Client: The target is the sensory box protein of Piscirickettsia salmonis: MNNIKNMNSHVATTTDEQNNMTKRIEEQVSSTLLSVRKATELFESTKNEVKRCEPWSAKHGVSRPR

My starting minibinder is: MSKSKKQKAKQKVKALKKQLQVVKKNIKNLRQQKKIVIKRLKQAIENGDDDEAIQRQVDLIKEITKIIDDLEKLEKKAKELIKAV

A model of the two together, with the target as the first chain:
Amino acid sequence: MNNIKNMNSHVATTTDEQNNMTKRIEEQVSSTLLSVRKATELFESTKNEVKRCEPWSAKHGVSRPR
Amino acid sequence: MSKSKKQKAKQKVKALKKQLQVVKKNIKNLRQQKKIVIKRLKQAIENGDDDEAIQRQVDLIKEITKIIDDLEKLEKKAKELIKAV
């Protein structure tokens, strides 16, 4: 016996509503991937810029705050 | 190090700190969405939903989990870089 309707929200959560919720989550995850790429690029750019200030960052990670 | 290069590095560190707040928010939101998808997966299994519907939820959980892991690693690396500056 299939109890799908008994386990769903009584407000008539439909296959279409469930698919829309899943699609919305999938879209948010995809948008987050773009944010991950942006954050990664900023991290790498920052690392490279800090490395150009090499005298203190290369020898002592935290020894000389400025 | 010239003032221009030092100022450019400071600007990038400031932008990175701001992006870390976005990363933290993304991790929190993804964890909440993961909980929702896990609940839907459990319901789909109990209801005897078809294999394609179940697999869609499984794949989404896997993807969310990988992104959270990547973001947590990035957050750690970024915090270490900021401390080094």
């Amino acid at each position: 016996m299939n109890n799908i309707k008994n386990m769903n929200s009584h407000v008539a959560t439909t296959t279409d509503e469930q698919n829309n919720m899943t699609k919305r989550i999938e879209e948010q995850v995809s948008s987050t991937l773009l944010s991950v790429r942006k954050a990664t690029e900023l991290f790498e750019s920052t690392k490279n810029e800090v490395k150009r200030c090499e005298p203190w960052s290369a020898k002592h990670g935290v020894s000389r705050p400025r | 190090m010239s003032k221009s290069k030092k100022q450019k590095a400071k600007q990038k560190v400031k932008a990175l700190k701001k992006q870390l707040q976005v990363v933290k928010k993304n991790i929190k939101n993804l964890r909440q969405q993961k909980k929702i998808v896990i609940k839907r997966l459990k319901q789909a299994i109990e209801n005897g939903d078809d294999d394609e519907a179940i697999q869609r939820q499984v794949d989404l959980i896997k993807e969310i989990t990988k992104i959270i892991d990547d973001l947590e690693k990035l957050e750690k690396k970024a915090k270490e870089l900021i401390k080094a500056v």

Where does it sit?

Consultant: Its two helices lie along a helical stretch of the target, from Gln18 to Cys53. That surface mixes hydrophobic residues, including Ile25, Val29, Leu42, Phe43 and Val50, with polar and charged ones. Every structure and binding effect discussed here is computed rather than measured.

Client: Take R40H+I64G first. Binder Arg40 hydrogen-bonds to target Thr22 and the Gln18 backbone, while binder Ile64 rests on target Val29.

Consultant: That is a large predicted loss, so the starting design stays the running best. The mutant cannot be placed reliably, leaving its contacts unknown. Glycine removes a hydrophobic side chain and tends to destabilize helices, and histidine may not reach arginine's partners.

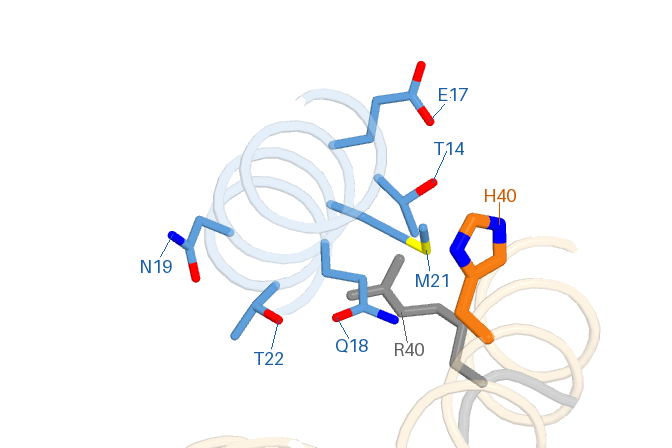
R40H near target Gln18 and Thr22, with the old side chain gray, the new one orange and target residues blue. The close-ups each come from a single predicted structure, whose polar contacts are dashed; the text goes by what most predictions agree on, which may be fewer bonds.

Client: What about K5F+K6L? Binder Lys5 sits near the like charge of target Arg52, and binder Lys6 grazes target Cys53.

Consultant: Predicted affinity is essentially unchanged, and neither mutation is kept. Phe5 lies against target Arg52, while Leu6 remains peripheral. Relieving that repulsion apparently buys little.

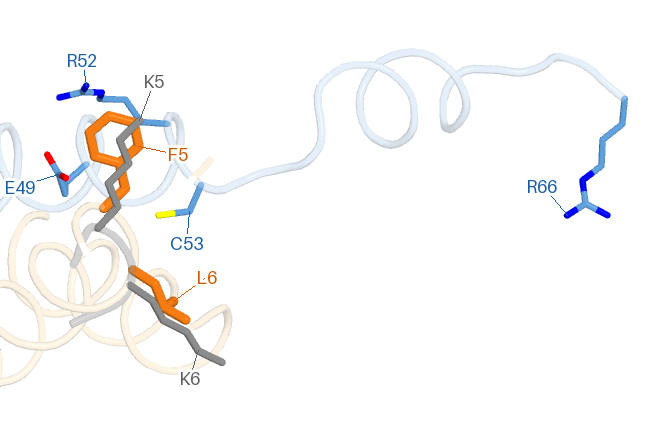
K5F+K6L with target Glu49, Arg52 and Cys53.

Client: And Q19E+Q33N? Binder Gln19 touches target Ala39 and Leu42; binder Gln33 touches target Ile25 and Gln28.

Consultant: This pair is expected to enhance affinity and becomes the running best. Glu19 keeps the old contacts and adds a salt bridge to target Lys38. The shorter Asn33 stays on target Ile25 and hydrogen-bonds to Gln28. Better polar pairing probably helps, though neither mutation can be credited alone.

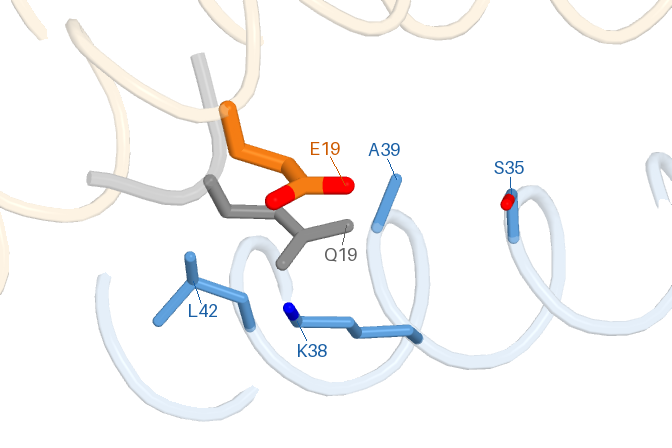
Q19E beside target Lys38, Ala39 and Leu42.

Client: How does A78P+L81F fare? Binder Ala78 only brushes target Phe43, while binder Leu81 nestles among target Phe43, Thr46, Lys47 and Val50.

Consultant: The modelled interaction gets much weaker. Pro78 meets target Phe43, but Phe81 loses target Val50, and contacts shift as far away as target Thr22 and Ile25. Proline may distort the helix, and the aromatic ring may fit poorly.

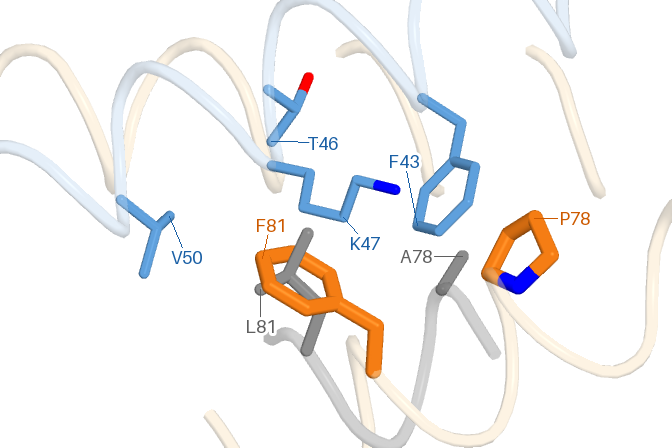
A78P+L81F with target Phe43, Thr46, Lys47 and Val50.

Client: Next is V23I+R40F. Binder Val23 hardly reaches target Ala39, and binder Arg40 currently touches and hydrogen-bonds to target Gln18.

Consultant: The calculation favors it, and both mutations join the running best. Ile23, one carbon larger, settles against target Ala39, and Phe40 covers target Gln18 and Met21. Added hydrophobic contact at either position could explain the gain, which comes even though binder Glu19 loses its salt bridge.

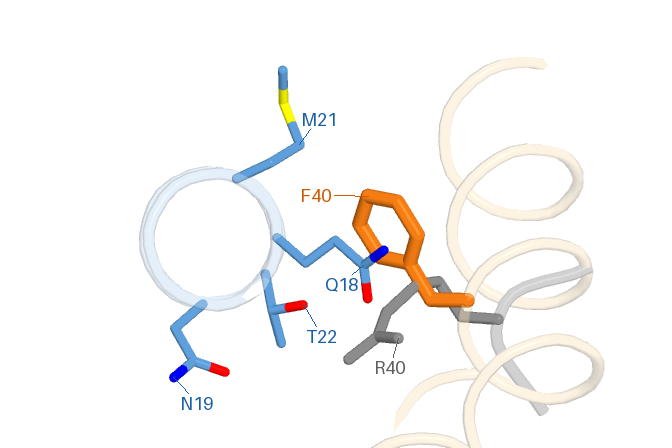
R40F beside target Gln18, Met21 and Thr22.

Client: What happens with I67V+L81E? Binder Ile67 contacts target Leu33, and binder Leu81 occupies the patch between target Phe43 and Val50.

Consultant: It is expected to reduce affinity sharply. Val67 meets target Thr32 instead, Glu81 barely reaches target Phe43, and binder Lys8 and Lys12 come off target Glu49. A carboxylate probably suits this largely nonpolar patch poorly, since burying it means stripping away water.

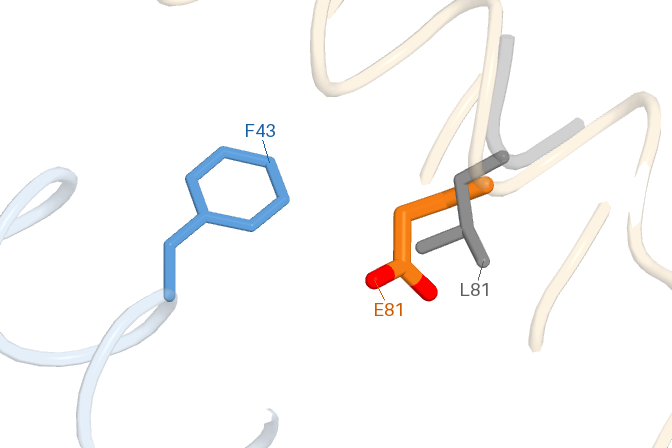
L81E near target Phe43, with the old binder overlaid on the new pose.

Client: And E80A+K83A? Neither binder residue has a steady target contact.

Consultant: The calculation sees no real difference, so the running best stands. The alanines make no lasting contact either, suggesting these charges are dispensable to the interface.

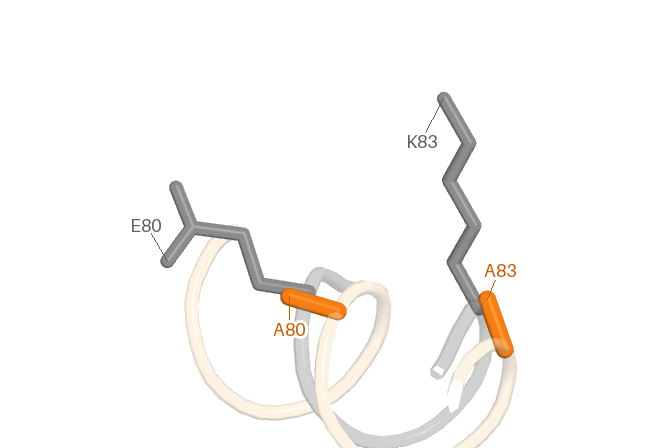
E80A+K83A, with no target residue close enough to draw.

Client: What of S2G+I38V? Binder Ser2 and Ile38 also lack a regular partner on the target.

Consultant: The modelled interaction holds level, and neither is adopted. Gly2 and Val38 stay off the interface, which probably explains why trimming them is tolerated.

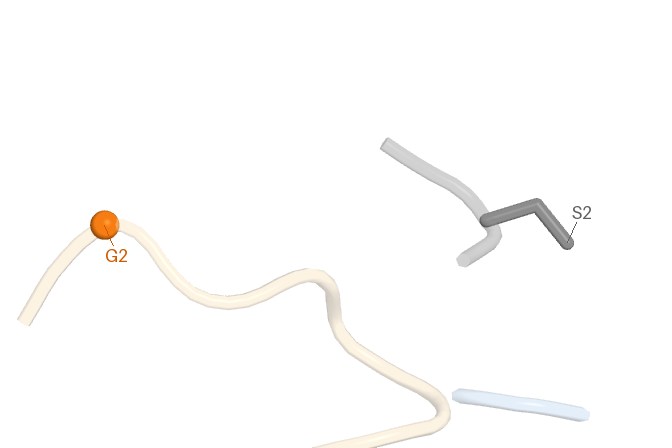
S2G, with the old binder overlaid on the new pose and no target residue within range.

Client: Consider F40L+E63D. Binder Phe40 lies on target Gln18 and Met21, and binder Glu63 leans on target Val29.

Consultant: There is no clear predicted gain or loss, so Phe40 and Glu63 stay. Leu40 keeps both of the ring's partners, while the shorter Asp63 lets go of target Val29. Position 40 seems not to require an aromatic side chain.

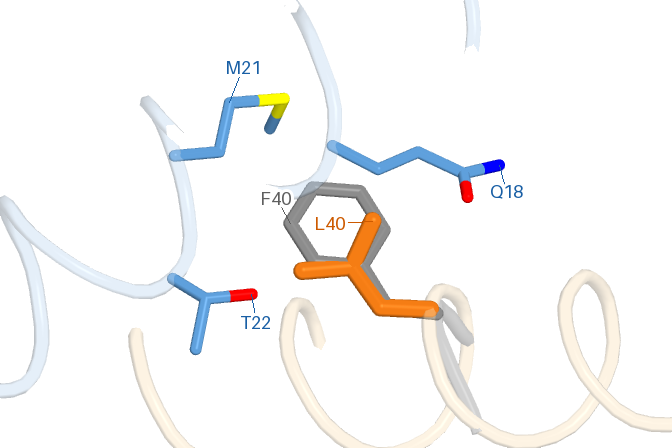
F40L with target Gln18, Met21 and Thr22, the old binder overlaid on the new pose.

Client: How about I64L+L81V? Binder Ile64 touches target Val29; binder Leu81 spans target Phe43, Thr46, Lys47 and Val50.

Consultant: It is strongly disfavored by the calculation. Leu64 keeps target Val29 and adds Ile25, but Val81 falls short of target Val50. Valine's shorter reach and lower helix preference may be responsible, although Leu64 could contribute.

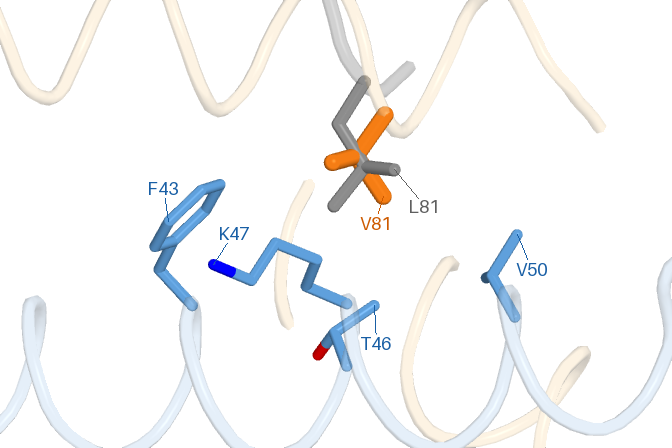
L81V facing target Phe43, Thr46, Lys47 and Val50.

Client: And K8E+F40W? Binder Lys8 touches target Glu49, near the like-charged Arg52, and binder Phe40 covers target Gln18 and Met21.

Consultant: The modelled interaction gets weaker. Trp40 spreads further, onto target Thr22 and Ile25, while Glu8 puts a negative charge beside target Glu49. That repulsion may outweigh the extra contact, or tryptophan may simply be too bulky.

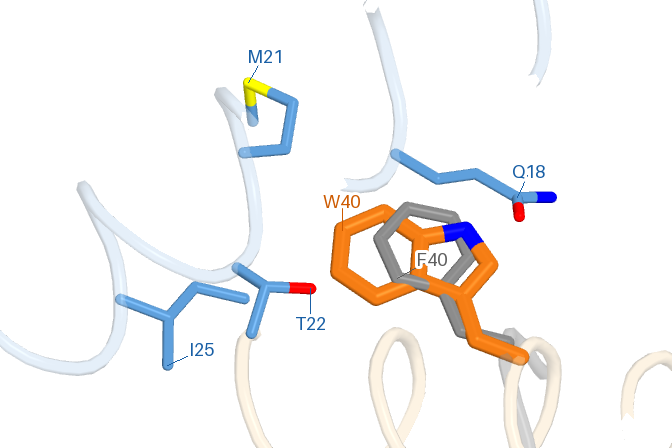
F40W with target Gln18, Met21, Thr22 and Ile25.

Client: What does R56N+L81Y do? Binder Arg56 touches target Thr22 and forms a salt bridge with Glu26; binder Leu81 sits between target Phe43 and Val50.

Consultant: It brings a large predicted loss, with no trustworthy arrangement of the complex to inspect. Asparagine cannot form the salt bridge, and tyrosine may be too large for leucine's place, but both explanations are inferences from chemistry.

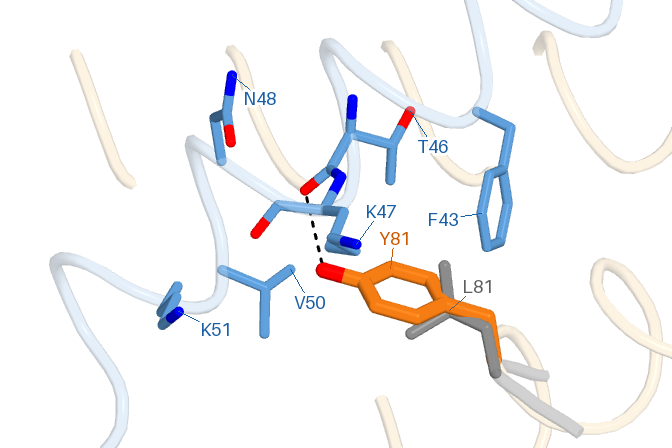
L81Y near target Phe43, Thr46, Lys47 and Val50.

Client: Then K8A+L81S? Binder Lys8 rests on target Glu49, and binder Leu81 on the patch around target Thr46.

Consultant: Predicted affinity falls steeply. Neither new residue holds a target contact, and binder Ala15 and Leu74 lose target Leu42 and Ala39, respectively. A new salt bridge from binder Lys12 to target Glu49 does not compensate. Serine is probably too small and polar to replace leucine.

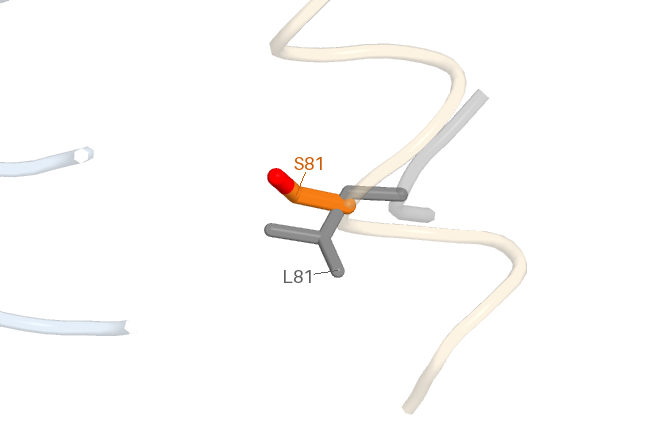
L81S, with the old binder overlaid on the new pose and no target residue near enough to show.

Client: What about L16F+V37L? Binder Leu16 contacts target Leu42, Phe43 and Thr46, and binder Val37 contacts target Ile25.

Consultant: The calculation heavily disfavors this mutant. Leu37 retains target Ile25, but Phe16 loses target Thr46, and binder Arg56 and Gln57 both release target Thr22. Extra bulk at either position may nudge the helices out of alignment.

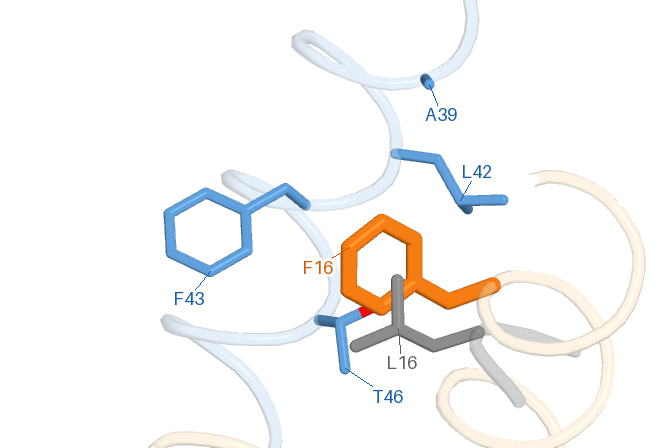
L16F among target Ala39, Leu42, Phe43 and Thr46.

Client: And K5M+E63D? Binder Lys5 is close to target Arg52, and binder Glu63 touches target Val29.

Consultant: Affinity is expected to stay about the same, so neither is carried forward. Met5 lies against target Arg52, and Asp63 only skims target Val29. As with the earlier substitutions, these positions appear forgiving.

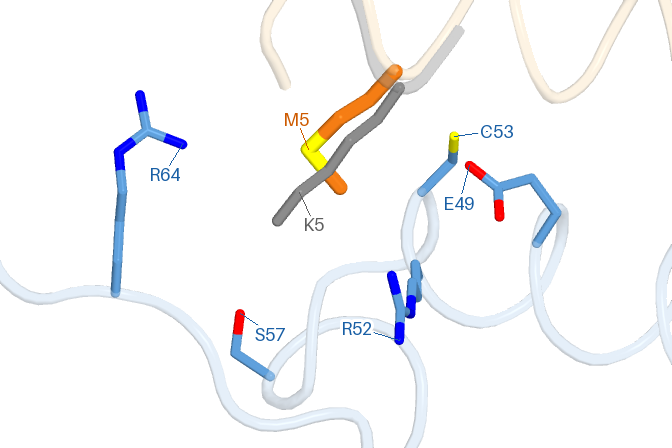
K5M near target Glu49, Arg52 and Cys53.

Client: How does A9E+L16H compare? Binder Ala9 sits against target Glu49 and Val50, and binder Leu16 against target Leu42, Phe43 and Thr46.

Consultant: The modelled interaction becomes far weaker. His16 keeps those neighbors and hydrogen-bonds to target Thr46, but Glu9 has no steady partner, and binder Lys12 loses target Ser45 and Thr46. Glutamate may be repelled by target Glu49, and polar histidine may suit its hydrophobic surroundings poorly.

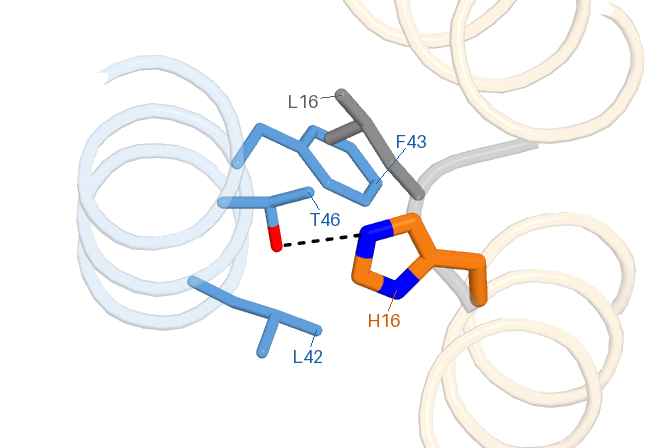
L16H with target Leu42, Phe43 and Thr46.

Client: Take K8R+K34R. Binder Lys8 touches target Glu49 near Arg52, while binder Lys34 has no consistent target contact.

Consultant: The calculation is indifferent, and the lysines stay. Arg8 forms a salt bridge with target Glu49, and Arg34 remains off the interface. A bridge at the edge of the site may add little because water competes for both charges.

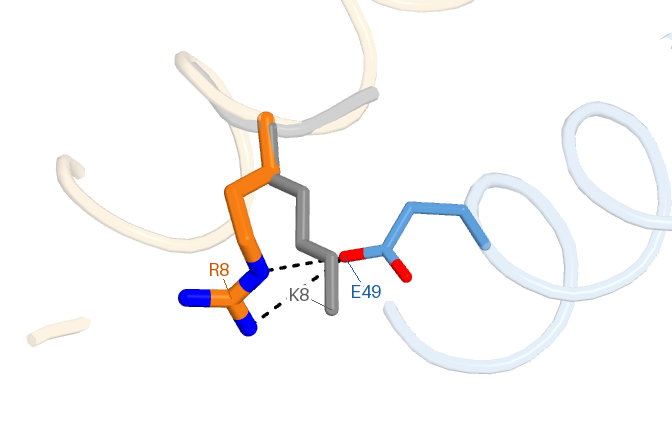
K8R beside target Glu49.

Client: What about F40R+L81T? Binder Phe40, on target Gln18 and Met21, reverts to arginine, and binder Leu81 starts between target Phe43 and Val50.

Consultant: That is expected to reduce affinity greatly. Arg40 keeps target Gln18 but not Met21, while Thr81 loses target Val50 and only grazes Phe43, Thr46 and Lys47. Weaker hydrophobic packing at both ends is the likely cause.

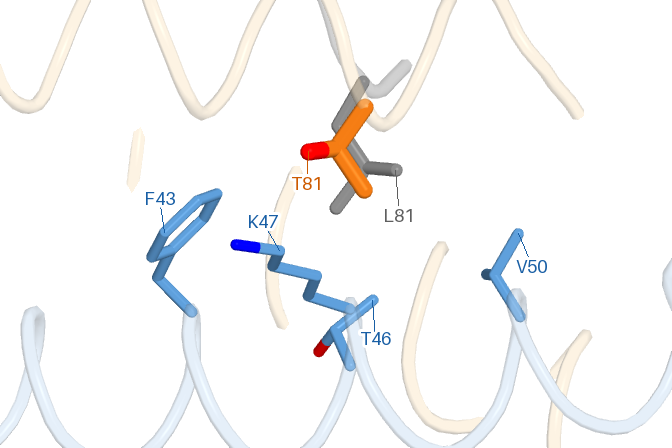
L81T opposite target Phe43, Thr46, Lys47 and Val50.

Client: And N33V+K77I? Binder Asn33 touches target Ile25 and hydrogen-bonds to Gln28; binder Lys77 lies along target Phe43.

Consultant: It gives a predicted loss. Val33 and Ile77 keep target Ile25 and Phe43, respectively, but the bond to target Gln28 disappears. Binder Lys12 also trades its hydrogen bond to target Ser45 for a salt bridge with Glu49. The missing hydrogen bonds may matter, though the mutations cannot be separated.

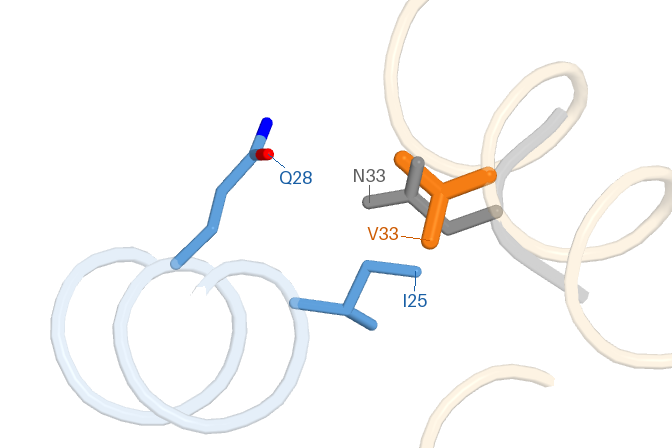
N33V beside target Ile25 and Gln28.

Client: Which design comes out best overall?

Consultant: The one carrying Q19E+V23I+Q33N+R40F, which has a confidently modelled interface and is predicted to bind better than the start: MSKSKKQKAKQKVKALKKELQVIKKNIKNLRQNKKIVIKFLKQAIENGDDDEAIQRQVDLIKEITKIIDDLEKLEKKAKELIKAV

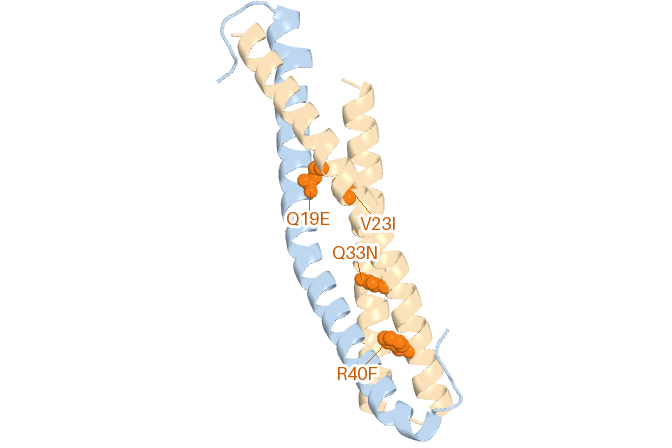
The final complex, with the target pale blue, the binder pale orange and side chains that differ from the start as orange spheres.

Client: So what does this target want from a binder?

Consultant: The predictions favor closely fitted aliphatic side chains along the target helix, especially binder Leu81 and Leu16 around target Phe43 and Thr46. Every mutant replacing either leucine is strongly disfavored, although each also carries a second mutation. Binder Ile23, Val37, Ile64, Ile67 and Leu74 continue that hydrophobic strip, and phenylalanine or leucine at position 40 covers target Met21.

Among polar contacts, the favored design pairs binder Asn33 with target Gln28, binder Arg56 with target Glu26, and binder Lys12 with target Ser45. It also keeps binder Glu19, though its salt bridge does not persist. The changes tried at binder positions 2, 5, 6, 34, 38, 63, 80 and 83 make little predicted difference.

The calculations argue against glycine or proline within the binder's contacting helices, acidic residues facing target Glu49, and aromatic, smaller or polar replacements for binder Leu81. An extra contact does not guarantee a predicted gain, so preserving the fit of the hydrophobic strip comes first.